# Nanobody substitutions against a DUF4406 domain-containing protein

Target, a DUF4406 domain-containing protein: MKIYLSGPISGIENYKENFAAAEREAREKLSDWEPEIFNPANIILPKDATHEDYMKICMQKLADCDTIYMLNGWQESRGACREYGYALGRQMAIFHQPKPEKDKTFAERVMDKLKRIYEEDSK

Starting nanobody (both chains are numbered sequentially): QVQLVESGGGSVQAGGSLRLSCAASGTTSNIYSMGWFRQAPGKEREGVAALNVEFGKTYYADSVKGRFTVSLDNAKNTVYLQMNSLKPEDTALYYCAAGNFYGPGMLVASLYDYWGQGTQVTVSA

Predicted starting complex, target first:
């Protein structure tokens, strides 16, 4: 099993940590398959390299993989969307990183307080 | 967390039909695949039928092709297994499962994260 990690990099301060966490998750989940994982966050390019040079290397590596692991937020990344479309067209195995528990919004927190006040007043 | 509850199991004569249901609840946004697995006494758990939740593509074991149909009701978060032309060999405990993947391996039990308690199907000769 050759796994390609796909997710947002451009404009993300902690992208290397995100990809490292995803690599650990995929390795643990799929350990019985002895996975070989390609992490694009670890690519080292010449200082003159363009974004397109980076994407070409990633697409070559993706072509050698049979599995793609989609990081959270991939829908907002043009590069990850391109990789996802490639994986769909090749009928690769596609895994999705589990979504974290969503924090409550301000509106939801306010509603929770009003419900508690109402319940207390009803006693 | 995802909870899966199967129903619709029972006893039927060979040639009969049954419809299994599996209702999913909880954090269903993490579900990308749903499938049916079965285990007869003394046998390994085997994949029966599965589908991709996003695109609706279906997968069947060769032993059930043409007889079983898996389908999804998105409004109810419920997957169904319509079992027609039942045989005594179909007798087993049937499990519903859900996972965060699709593609090759849709009938591989070890790739699924969430499991129901199972429902018994018994087919008499």

Nothing here rests on measurement; all structures and effects on binding are predicted.

## D113W

When D113W is introduced into the starting nanobody, predicted binding improves. This CDR3 aspartate forms a salt bridge with target K29, whereas tryptophan lies against K29, Y69, F95 and P98. Covering this largely nonpolar patch is probably worth more than the charge pair.

Elsewhere, binder P104 picks up target M92, and binder S110 gains a hydrogen bond to target W33. Binder E54 and N100 lose their hydrogen bonds to target Y84 and K29, respectively, and binder F55 leaves target L88. The mutant becomes the running best.

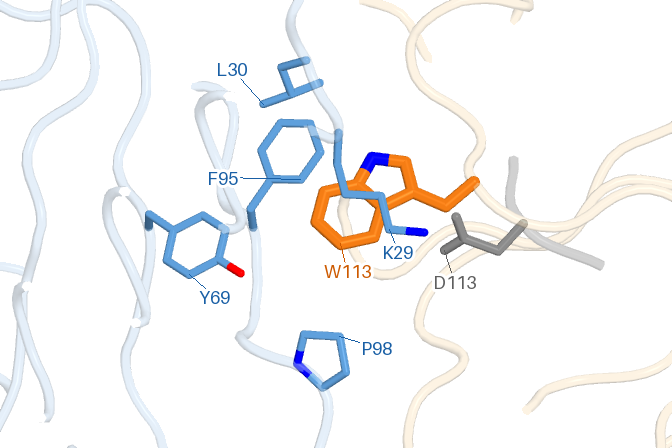
D113W beside target K29, Y69, F95 and P98, with the old side chain gray, the new one orange and target residues blue. Each close-up shows one of several predicted models, with close polar atoms joined by dashes; the description keeps to bonds found in a majority of the models.

## W113Y

What W113Y produces is much weaker predicted binding. Tyrosine only grazes target K29 and gives up Y69, F95 and P98. The nanobody shifts, and its S110 loses the hydrogen bond to target W33. Aromatic character alone is evidently not enough; the patch seems to need the broader indole ring. W113 stays.

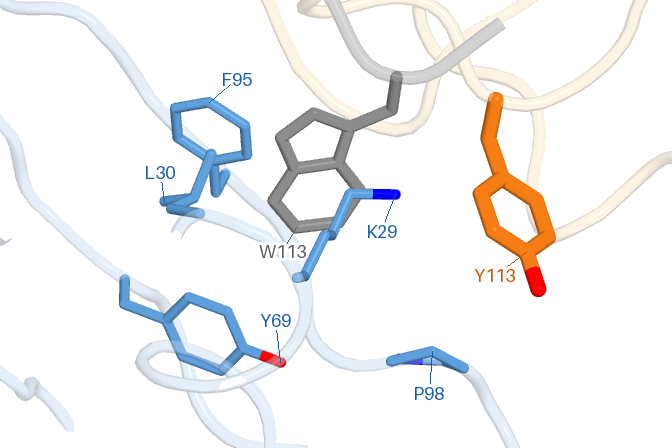
W113Y with target K29, Y69, F95 and P98.

## V108T

The V108T mutant shows essentially unchanged predicted binding. In CDR3, the similarly shaped threonine rests on target W33 as valine does, suggesting that this contact tolerates a hydroxyl. Binder P104 loses touch with target M92 at no apparent cost. Valine is kept.

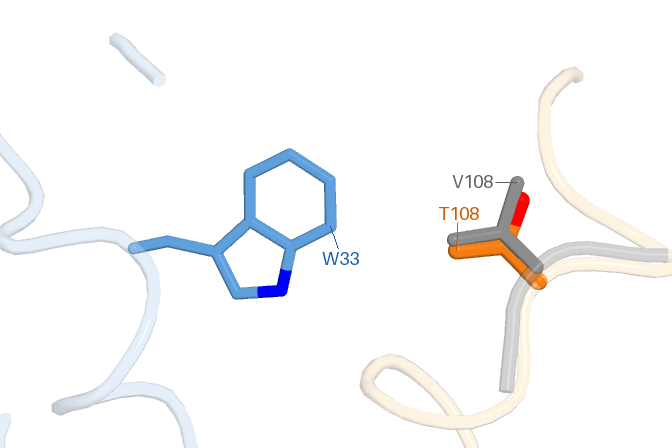
V108T next to target W33.

## N100D

With N100D in the running best, predicted binding declines sharply. This CDR3 asparagine hydrogen-bonds to the backbone of target H96 through both its main chain and its side chain. The mutant cannot be placed reliably on the target, so its contacts are unknown. A plausible cause is the negative charge, which would be costly to bury against a strand's carbonyl oxygens. N100 stays.

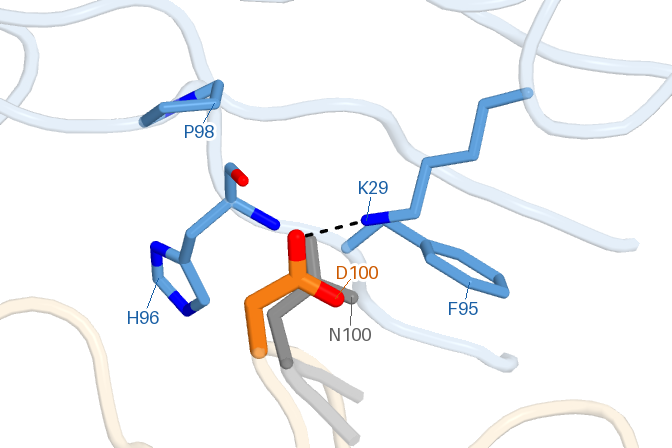
N100D with target K29, F95, H96 and P98.

## L111W

L111W produces far weaker computed binding. The CDR3 leucine sits against target W33 and F95. Tryptophan keeps both and reaches M1 and A93 as well, while binder P104 loses target M92. I suspect the larger ring fits this space awkwardly despite touching more of the target. The substitution is dropped.

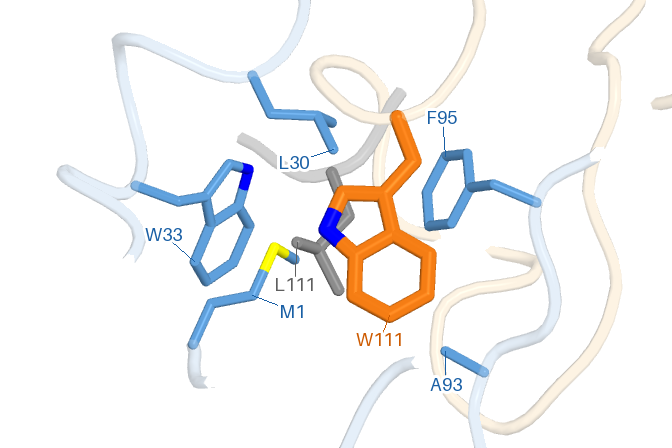
L111W among target M1, W33, A93 and F95.

## L111I

The L111I mutant shows greatly reduced predicted binding. Isoleucine meets the same target residues as leucine, W33 and F95, so the contacts do not explain the drop. Branching closer to the backbone may spoil the fit or the loop's conformation. Taken with tryptophan, this suggests that shape matters here as well as hydrophobicity. L111 stays.

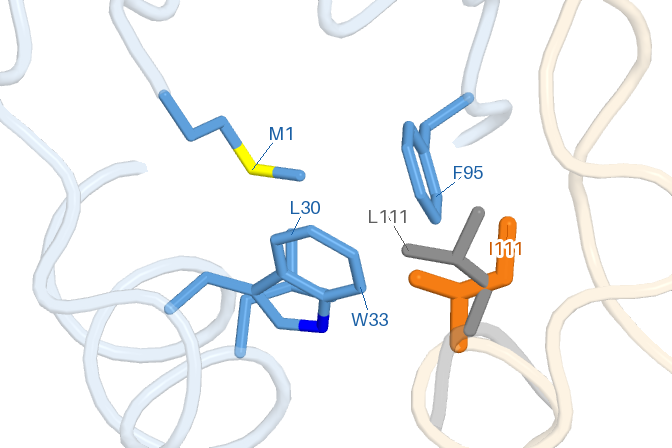
L111I beside target W33 and F95.

## N100V

When N100V is introduced, predicted binding holds steady. Valine preserves the main-chain hydrogen bond with target H96 but cannot make the side-chain one. That bond therefore looks dispensable, which points to charge as the trouble with aspartate. The running best keeps asparagine.

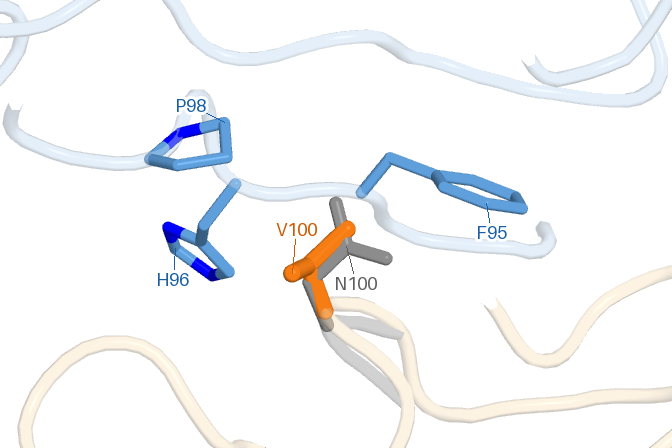
N100V with target F95, H96 and P98.

## S29Q

What S29Q yields is tighter predicted binding. Both serine and the longer glutamine at this CDR1 position merely brush target K99, and the contacts offer no explanation for the gain. Q29 joins W113 in the running best.

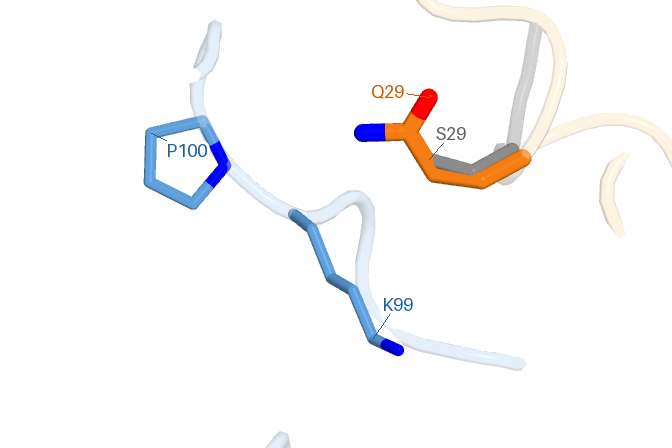
S29Q near target K99 and P100.

## N52D

The N52D mutant shows improved predicted binding. Neither asparagine nor aspartate at this CDR2 position makes a lasting contact with the target. The difference appears in CDR3, where binder Y102 now both hydrogen-bonds to and leans on target H96. The effect is presumably indirect, perhaps an adjustment in how the loops sit together. D52 is carried forward.

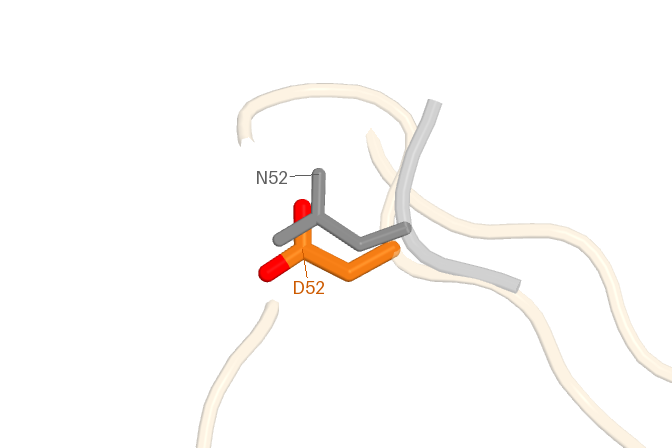
N52D, with no target residue close enough to be drawn.

## V108T with Q29 and D52 present

When V108T enters the updated running best, predicted binding holds steady. Threonine again takes over valine's contact with target W33, so the tolerance for a small polar group holds in both backgrounds. V108 stays.

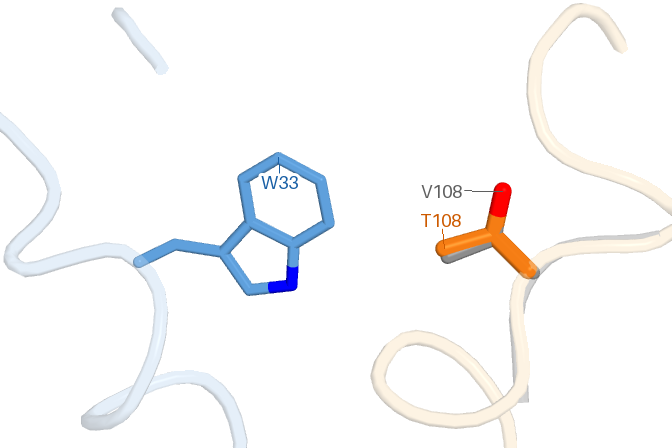
V108T beside target W33.

## P104Y

P104Y leaves computed binding about the same. The CDR3 proline lies along target Q91, M92 and A93. Tyrosine retains the packing on A93 and forms a main-chain hydrogen bond with M92, plausibly using the backbone NH that proline lacks. Binder S110 also settles against target W33, while binder W113 loses a contact it has acquired with target E25. Gains and losses appear to cancel, and proline is kept.

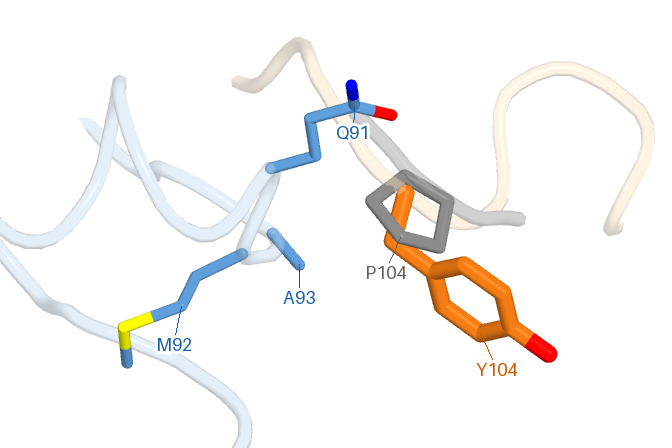
P104Y alongside target Q91, M92 and A93.

## N100A

The N100A mutant shows no real change in predicted binding. Like valine, alanine retains only the main-chain hydrogen bond with target H96, and binder W113 slips off target E25. The backbone seems to do the work at this position, with even a methyl side chain sufficing. N100 remains.

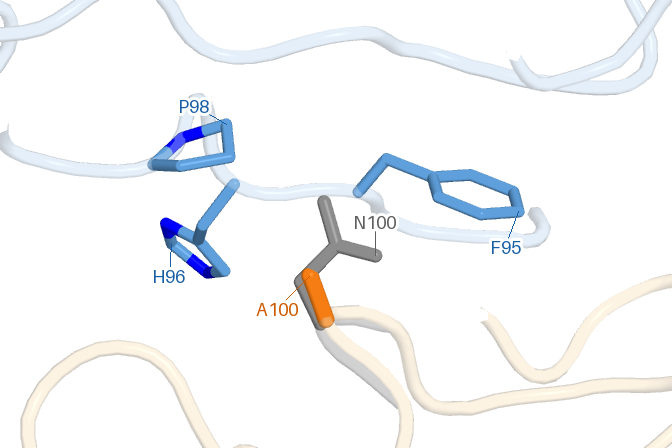
N100A with target F95, H96 and P98.

## L111E

Once L111E is introduced, predicted binding falls steeply. No dependable binding arrangement emerges for this mutant. Glutamate would put a charge where leucine meets the rings of target W33 and F95, probably shedding its water with little in return. Leucine is retained.

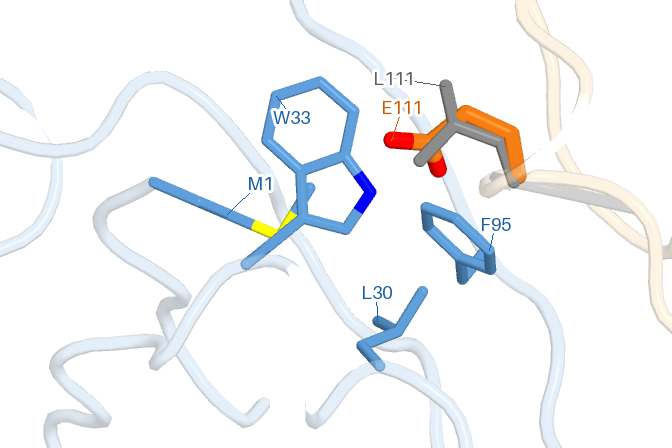
L111E laid onto the earlier design's pose, with target M1, L30, W33 and F95.

## V108M

What V108M gives is essentially unaltered predicted binding. Methionine rests on target W33 as valine and threonine do, and binder S110 gains packing against the same residue. Position 108 appears to have room for a longer side chain without profiting from it, so valine stays.

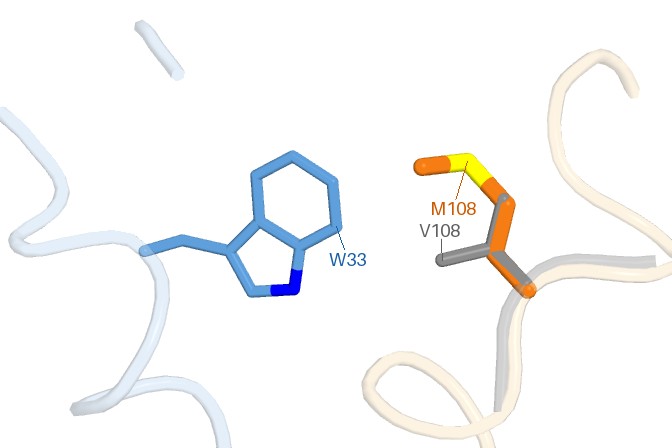
V108M next to target W33.

## T27Y

The T27Y mutant shows reduced predicted binding. The CDR1 threonine touches target E101, while tyrosine spreads across target K99, P100 and E101 and hydrogen-bonds to the P100 backbone. Binder W113 loses target E25, but it also does so in P104Y and N100A without penalty, so the contacts leave the decline unexplained. Extra contact with this charged, possibly mobile loop may be worth little. T27 stays.

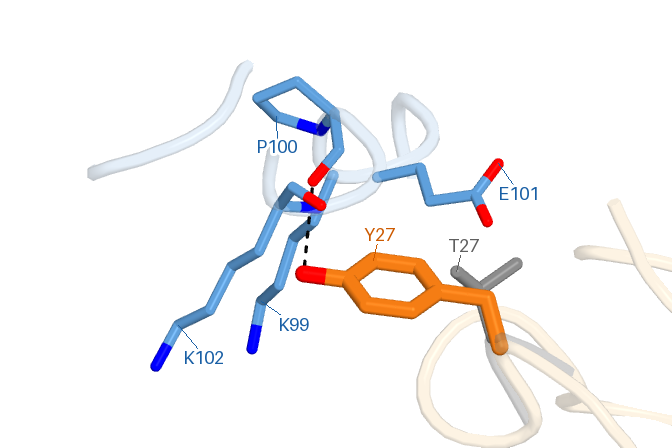
T27Y with target K99, P100, E101 and K102.

## The final design

The best design overall carries S29Q/N52D/D113W. It is predicted to bind far better than the starting nanobody, and its interface is modelled with confidence.

Final sequence: QVQLVESGGGSVQAGGSLRLSCAASGTTQNIYSMGWFRQAPGKEREGVAALDVEFGKTYYADSVKGRFTVSLDNAKNTVYLQMNSLKPEDTALYYCAAGNFYGPGMLVASLYWYWGQGTQVTVSA

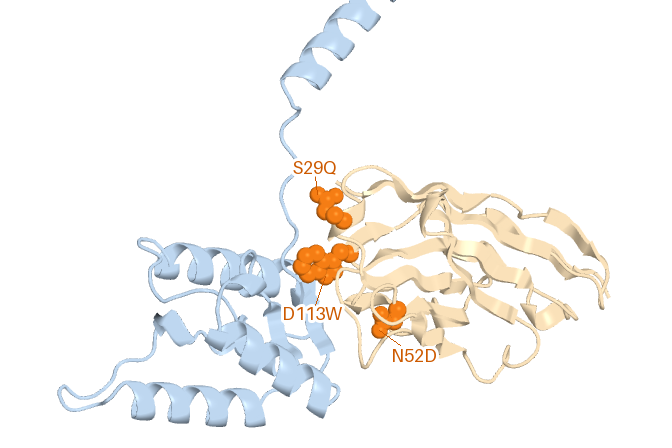
The final complex, with the target pale blue, the binder pale orange and the side chains that differ from the start as orange spheres.

## What this target wants from a binder

The predictions favor a CDR3 that pairs with the target strand from A93 to H96 and covers the nonpolar surface beside it. Binder N100 and Y102 make main-chain hydrogen bonds with target H96 and I94, respectively. Y102 also hydrogen-bonds to target Y84 and H96, and binder F101 lies on target F95. Further support comes from binder N30 on target P98 and K99, binder Y32 on target H96, and binder F55 on target L88. Of these binder residues, only N100 is tested by substitution, and it accepts the small, neutral valine and alanine.

The strongest side-chain preferences are for tryptophan at binder 113, spanning target K29, Y69, F95 and P98, and leucine at binder 111, against target W33 and F95. Binder 108 accepts valine, threonine or methionine, and 104 takes proline or tyrosine. Glutamine at binder 29 and aspartate at 52 are favored despite little or no direct contact.

The predictions argue against negative charge at binder 100 or 111, tryptophan or isoleucine at 111, and tyrosine at 113 or 27. Touching more of the target does not by itself improve predicted binding.